# Designing a minibinder for the Sgf29 C-terminal domain

The target is the C-terminal domain of Sgf29, a subunit of the SAGA complex in *Schizosaccharomyces pombe*. The site consists mostly of loops, with many acidic residues and a pair of tyrosines.

Target sequence: NTVTFTPGMSVAFKLPYTRHNEGGDWIQCIIIKVTGEGAKQRFEVQDPEPDDDGNAGQIYKTTANHLIQIPAKGTPLPPISPKTNVLARYPETTTFYRAEVIRTLPDGSCKLRFEGEEEVGKETVVERHLVLEYNG

Starting sequence of the 70-residue binder: MMSESEFLSQIIKLDRMLDRLRKEIRQLNQQAKQSGGEEREQLEEMIELIKEMRKSLKEIKEELYRAFRR

Here is the predicted structure of the unmutated complex.
């Protein structure tokens, strides 16, 4: 039940709030440093892609409350029940958004309905390891 | 006032545009590293234009958050 976060692990990281952004985006990062123990652990996470100038991505300091593990591709994962609310990476982005699971496809991927989708009833297929269960 | 659904739709569109342009910058930077002279200058100009487009889109995203949340 409890995830042990270690350096090299891919995570969805909840960006810190700005003045007006209380619901910060969940972006894909990699853990580069872990310090402290137990509830006092702190993490440094980094966007693995270079910034617009070609420099290393920004590093953020955070706590476990703002991290969700992204399983490695190929990790055996249980199917997610229909109507479950999840966070899933939108195709062609590195950001995770809220979605509802419609069903699991034969190859294990999830057919989802992303929250905020303009096309009525649009269903989007996302690989299972990019679909994250979270407890709200 | 914008609904939460309309807000999220716009954020997703902006994020997709931002990510597509980010990939474009990466591709152009790779080409520029392998180029010289006038070709490199032209690629670098294109990169700067795309960076400005991304800056504008980020500003629009910030404005959407302000309009929706306060």
């Amino acid at each position: 039940n409890t995830v042990t976060f270690t350096p090299g692990m891919s995570v969805a990281f909840k960006l810190p709030y700005t003045r007006h952004n209380e619901g910060g985006d969940w972006i894909q990062c990699i853990i580069i440093k872990v310090t402290g123990e137990g509830a006092k652990q702190r993490f440094e996470v980094q966007d693995p892609e270079p910034d617009d100038d070609g420099n290393a991505g920004q590093i953020y300091k955070t706590t476990a409350n703002h991290l969700i593990q992204i399983p490695a591709k190929g990790t055996p994962l249980p199917p997610i029940s229909p109507k479950t609310n999840v966070l899933a990476r939108y195709p062609e982005t590195t950001t995770f958004y809220r979605a509802e699971v419609i069903r699991t496809l034969p190859d294990g991927s999830c057919k989802l309905r992303f929250e905020g989708e303009e096309e009525v009833g649009k269903e989007t297929v996302v690989e299972r390891h990019l679909v994250l269960e979270y407890n709200g | 006032m914008m609904s939460e659904s309309e807000f999220l739709s716009q954020i997703i569109k902006l994020d997709r545009m931002l990510d597509r342009l980010r990939k474009e910058i990466r591709q152009l930077n790779q080409q520029a590293k392998q180029s010289g002279g006038e070709e490199r200058e032209q690629l670098e100009e294109m990169i700067e234009l795309i960076k400005e487009m991304r800056k504008s889109l980020k500003e629009i995203k910030e404005e959407l958050y302000r309009a929706f949340r306060r």

All structures and outcomes here are computed predictions, with no binding measurements behind them. Each trial tests one mutation against the parent sequence, the best design so far, and only improvements are carried forward.

## The helix faces along the acidic loops

Assume Asp19→Leu is introduced in the binder's first helix. Is binding predicted to drop?

Yes, it is predicted to drop. Asp19 rests against target Thr93 and hydrogen-bonds to the backbone of target Thr94. Leucine's side chain cannot make that bond, a possible cause, though the mutant cannot be placed reliably on the target.

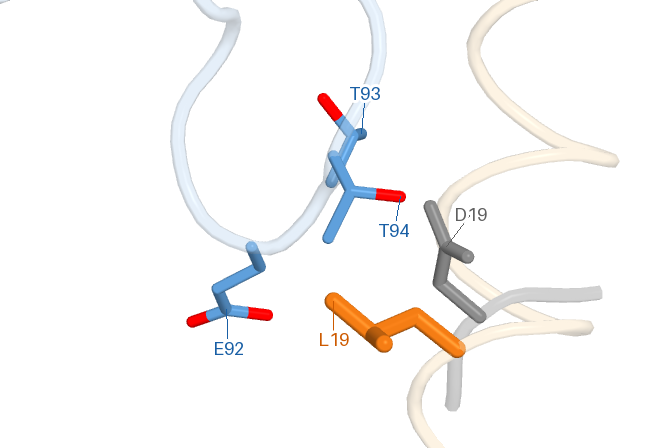
Asp19→Leu near target Glu92, Thr93 and Thr94, with the old side chain gray, the new one orange and target residues blue. Here and below, any dashes link polar atoms that lie close in one sampled model; a bond that most other predictions lack is treated as absent in the text.

Would Arg22→Trp, one turn along, disrupt binding?

Yes, modelled binding suffers. Arg22 forms salt bridges with target Asp47 and Glu49, and a bulky, neutral ring probably suits this acidic patch poorly. The mutant's position is too uncertain to assign new contacts.

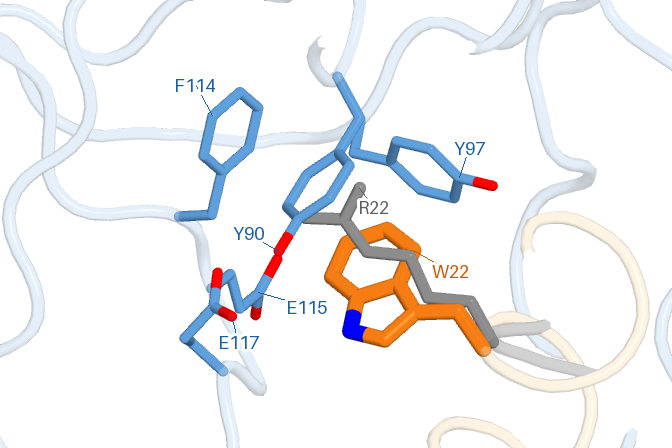
Arg22→Trp, with the old binder laid onto the new pose, beside target Tyr90, Tyr97 and Glu115.

True or false: Lys58→Arg, in the second helix, would boost affinity.

False; predicted affinity stays about level. Either side chain forms a salt bridge with target Asp52, so the form of the positive charge seems unimportant.

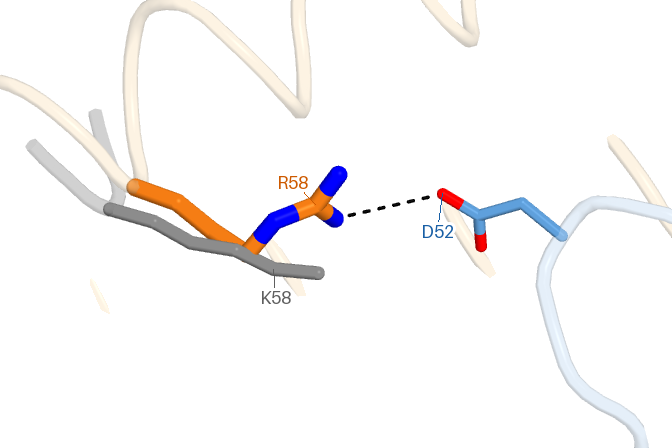
Lys58→Arg beside target Asp52.

Weaker or stronger: the binder with Arg22→Lys?

Neither, by prediction. Lysine trades arginine's salt bridges for a hydrogen bond to the backbone of target Pro50, while contacts shift elsewhere. A flexible, positive side chain may be enough beside this acidic loop.

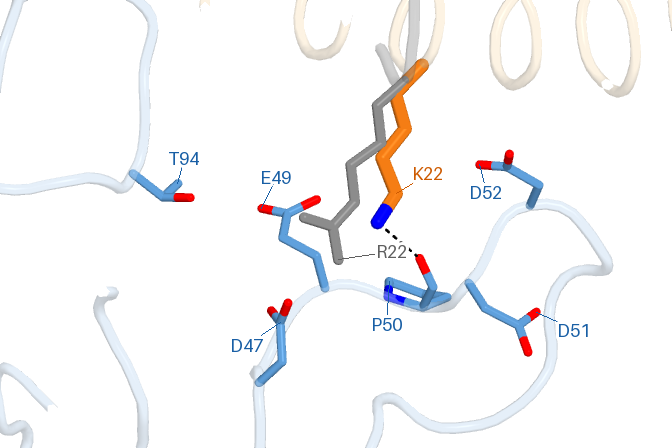
Arg22→Lys near target Asp47, Glu49 and Pro50.

## The helix ends and the tyrosine patch

If you try Ala67→Leu, late in the second helix, what outcome do you anticipate?

Essentially no predicted change. Neither residue keeps a lasting contact with the target, so the added nonpolar surface apparently goes unused.

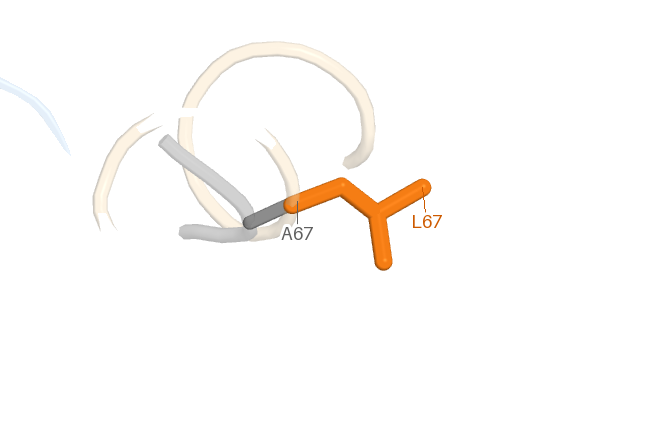
Ala67→Leu, with no target residue close enough to draw.

Assume Glu4→Trp is introduced early in the first helix. Is binding predicted to drop?

No, it is predicted to stay about level. Glu4 pairs with target Arg98 but also lies near the negative target Glu115. Tryptophan gives up the salt bridge and hydrogen-bonds to Glu115, so loss and gain may cancel.

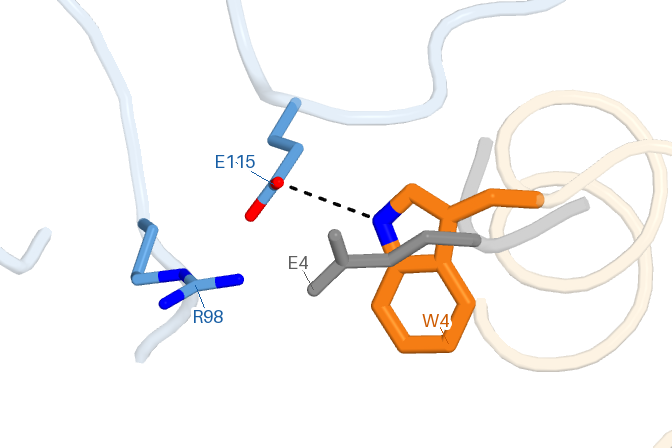
Glu4→Trp beside target Arg98 and Glu115.

Would Arg16→Asn, in the first helix, disrupt binding?

Yes, binding is expected to weaken. Arg16 lies against target Tyr90 and forms a salt bridge with target Glu92. No dependable bound structure emerges for the mutant, but short, polar asparagine may be unable to replace the packing of arginine's long stem.

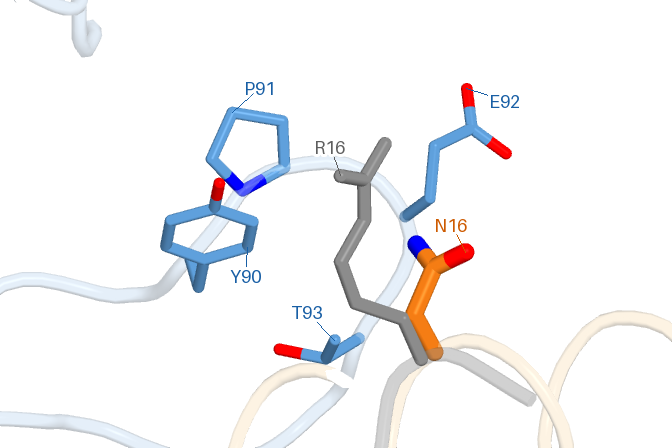
Arg16→Asn near target Tyr90, Pro91, Glu92 and Thr93.

True or false: Tyr65→Arg, in the second helix, would boost affinity.

True, predicted affinity rises slightly. Tyrosine touches target Asn21 and hydrogen-bonds to target Asp25. Arginine still touches Asn21, adds a hydrogen bond to its backbone and forms a salt bridge with Asp25. Matching that negative charge probably helps, and Arg65 joins the parent sequence.

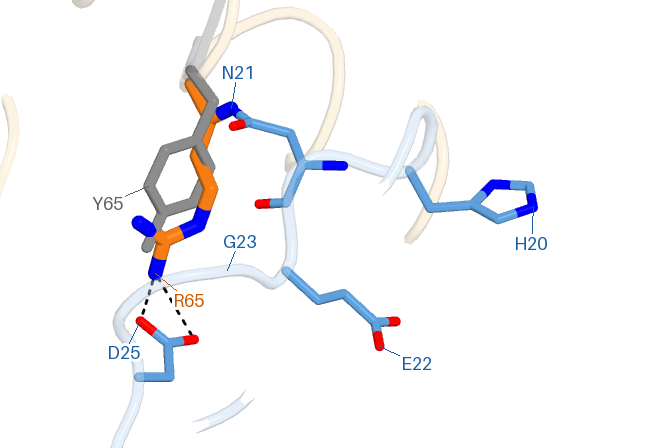
Tyr65→Arg near target Asn21, Glu22 and Asp25.

## The middle of the first helix

Weaker or stronger: the binder with Asp19→Ser?

Neither; computed binding is about the same. Serine hydrogen-bonds to the target backbone at Glu92, where aspartate uses Thr94. Given the leucine result, this position seems to need polarity more than negative charge.

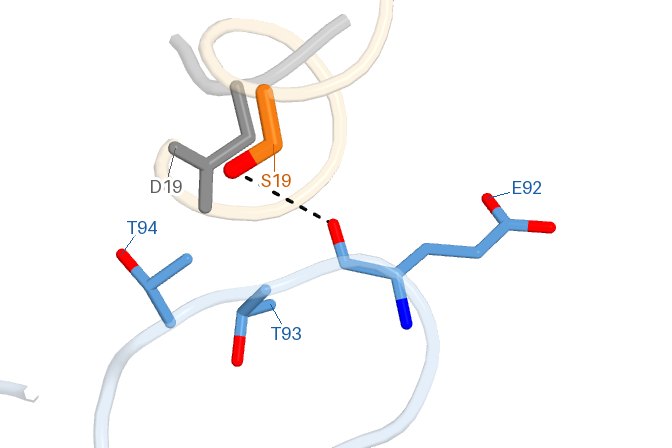
Asp19→Ser beside target Glu92, Thr93 and Thr94.

If you try Asp19→Gln, what outcome do you anticipate?

A predicted improvement. Glutamine loses the backbone bond to target Thr94, but settles against target Glu92 and Thr93 and hydrogen-bonds to target Glu49. The longer, neutral side chain plausibly helps by linking two loops without bringing negative charge between them. Gln19 enters the parent sequence.

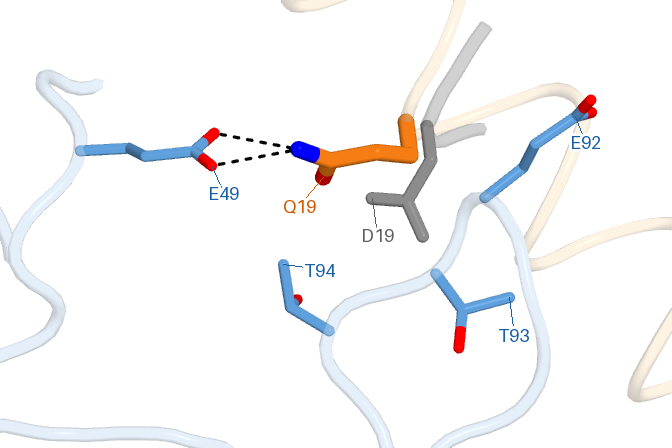
Asp19→Gln with target Glu49, Glu92, Thr93 and Thr94.

Assume Arg22→Ala is introduced. Is binding predicted to drop?

Yes, a drop is predicted. In this parent, Arg22 pairs with target Asp47 and Glu49 and bonds to the target backbone at Glu49 and Pro50. Alanine holds none of these contacts, and binder Gln19 also loses its bond to Glu49, suggesting that arginine supports its neighbor too.

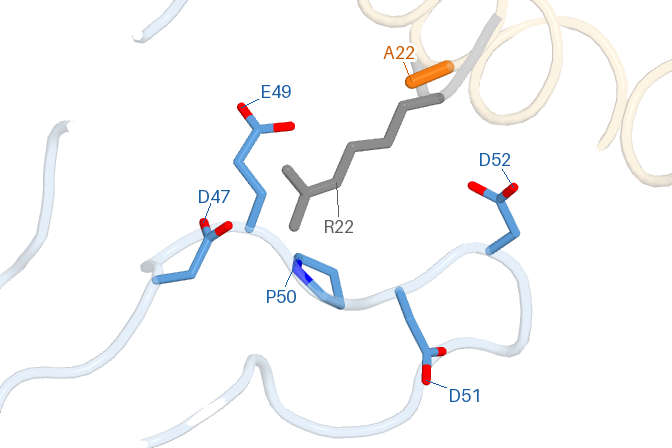
Arg22→Ala near target Asp47, Glu49 and Pro50.

## The edges of the interface

Would reverting with Arg65→Tyr disrupt binding?

Yes, computed binding weakens. Arg65 now leans on target Glu22 and pairs with target Asp25. Tyrosine touches target Asn21 and Gly23 and hydrogen-bonds to Asp25 and the Gly23 backbone, but these neutral contacts apparently cannot replace the charge pair.

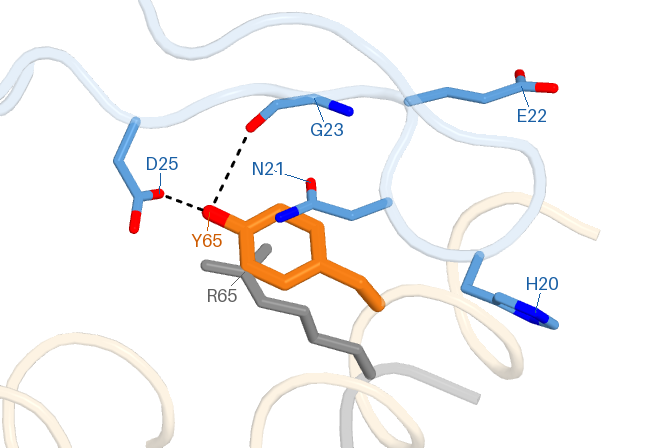
Arg65→Tyr near target Asn21, Glu22, Gly23 and Asp25.

True or false: Ser5→Asn, early in the first helix, would boost affinity.

False; expected affinity hardly moves. Serine hydrogen-bonds to the backbone of target Gly116, whereas asparagine only grazes that residue. Binder Ser9 gains a backbone bond to Gly116, which may compensate.

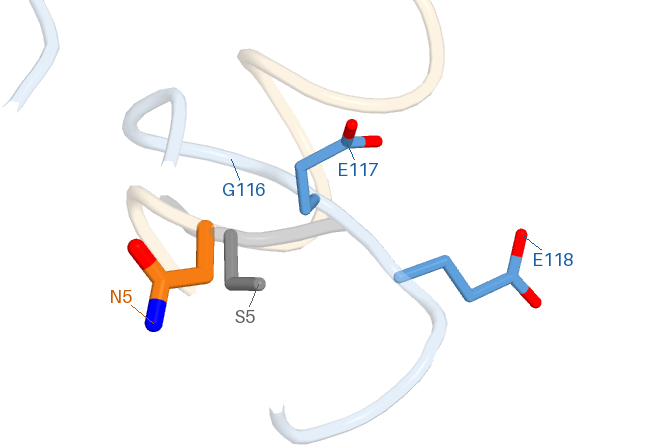
Ser5→Asn beside target Gly116, Glu117 and Glu118.

Weaker or stronger: the binder with Asn29→His, toward the other end of that helix?

Much stronger, by prediction. Asparagine merely brushes target Asp52. Histidine hydrogen-bonds to the target backbone at Asp52 and Gly54 and fits against target Asp53 and Gly54, while binder Arg26 gains contact with target Pro50. The ring offers both polar nitrogens and a flat surface, which probably lets it secure this loop. His29 is carried into the parent sequence.

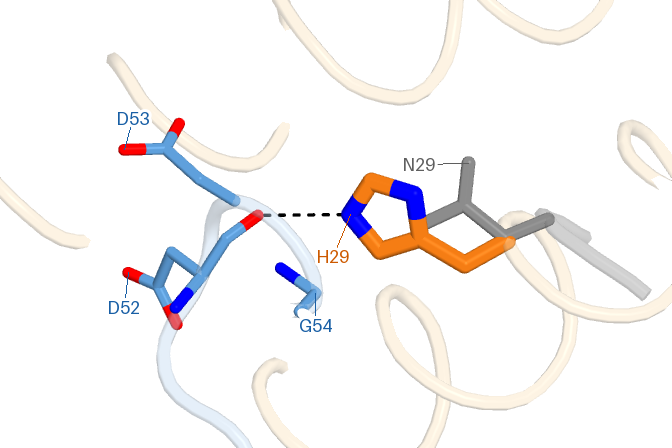
Asn29→His beside target Asp52, Asp53 and Gly54.

If you try Ile25→Leu, one turn earlier, what outcome do you anticipate?

Essentially no change in modelled binding. Both side chains sit against target Asp52, and their equal size and similar chemistry appear to serve equally well.

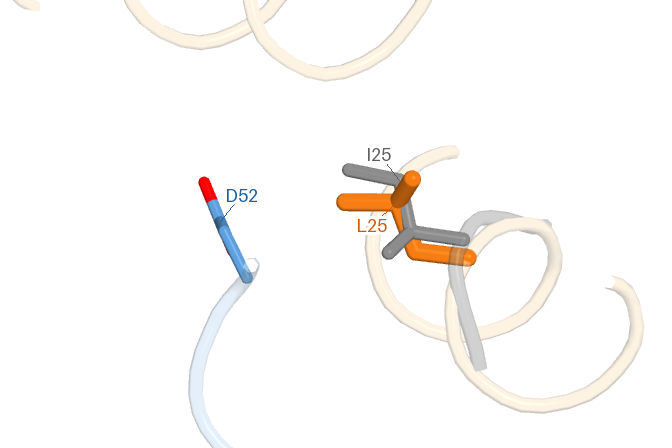
Ile25→Leu beside target Asp52.

Assume Arg65→Tyr is introduced again, now with His29 present. Is binding predicted to drop?

Yes, it is again predicted to fall. Tyrosine contacts target His20 and Asn21, but offers target Asp25 a hydrogen bond in place of arginine's salt bridge. The repeat strengthens the inference that positive charge matters here.

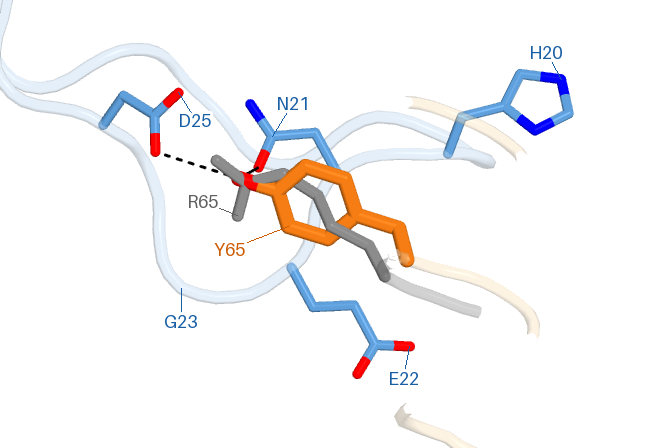
Arg65→Tyr near target His20, Asn21, Glu22 and Asp25.

## The central loop and the second helix

Would Arg16→Ile disrupt binding?

No, predicted binding looks undisturbed. Isoleucine loses the salt bridge to target Glu92 and a backbone bond to target Pro91, but keeps the packing against target Tyr90 and Thr93. It also removes a positive charge near target Lys122. Since asparagine fares worse in an earlier parent, nonpolar contact seems to be this position's main job.

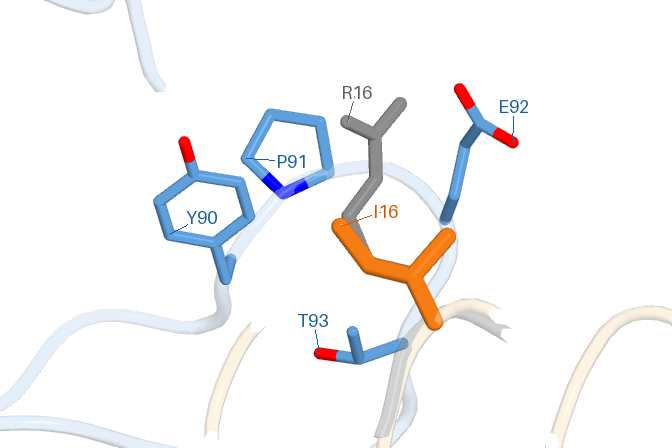
Arg16→Ile near target Tyr90, Pro91, Glu92 and Thr93.

True or false: Gln19→His would boost affinity.

False; predicted affinity goes down. Histidine lies against target Thr93 and Thr94 and bonds to the latter's backbone, much as the original aspartate does. It lacks glutamine's bond to target Glu49, supporting the idea that reaching both loops is the advantage.

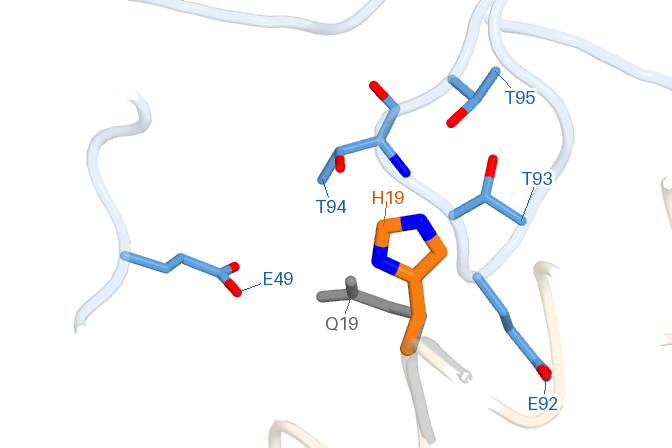
Gln19→His with target Glu49, Glu92, Thr93 and Thr94.

Weaker or stronger: the binder with Glu62→Gln, in the second helix?

Neither, as modelled. Glutamate only skims target Asn21 and Glu22, while glutamine rests against target His20 and Asn21, with a backbone hydrogen bond to the latter. The contacts do not explain why this closer fit brings no gain.

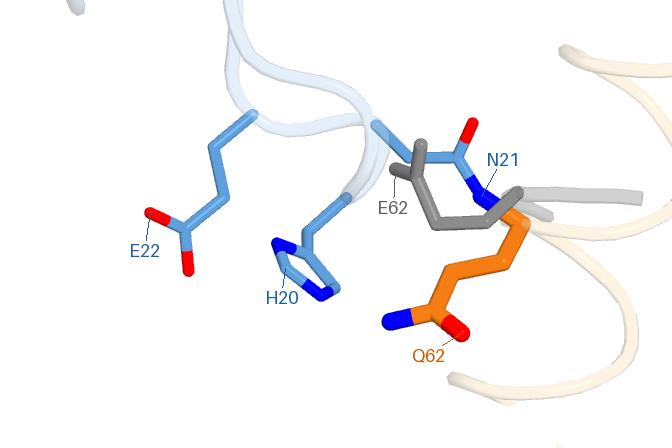
Glu62→Gln beside target His20, Asn21 and Glu22.

## The whole interface

The best design carries Asp19→Gln, Asn29→His and Tyr65→Arg. It is predicted to bind far better than the starting design, with moderate confidence in the modelled interface.

Final sequence: MMSESEFLSQIIKLDRMLQRLRKEIRQLHQQAKQSGGEEREQLEEMIELIKEMRKSLKEIKEELRRAFRR

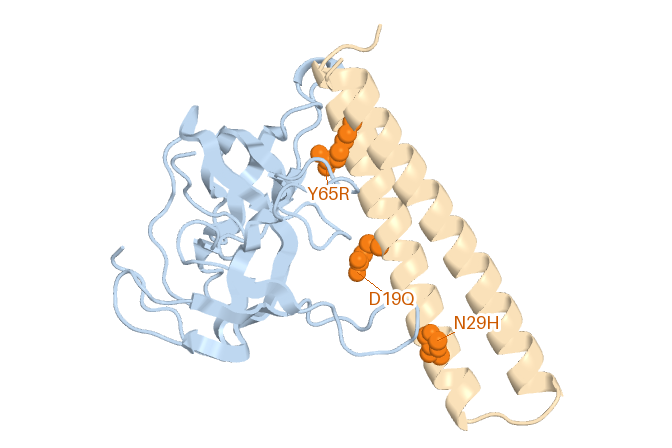
The final complex, with the target pale blue, the binder pale orange and side chains that differ from the start as orange spheres.

The predictions favor a first helix that combines packing with well-placed polar groups. Binder Ile12, never varied, covers target Tyr90 and Tyr97, and binder position 16 works with the nonpolar surface of either arginine or isoleucine. Farther along the binder, the preferences are glutamine at 19 to reach target Glu49, arginine or lysine at 22 beside the acidic loop, and histidine at 29, the largest single gain, to hold that loop's backbone. On the second helix, arginine at 65 is favored opposite target Asp25.

The binder residues to avoid, by these predictions, are asparagine at 16, leucine or histidine at 19, tryptophan or alanine at 22, and tyrosine at 65. The mutations tried at 4, 5, 25, 58, 62 and 67 make little difference, so added bulk or extra contacts alone are no reason to expect tighter binding.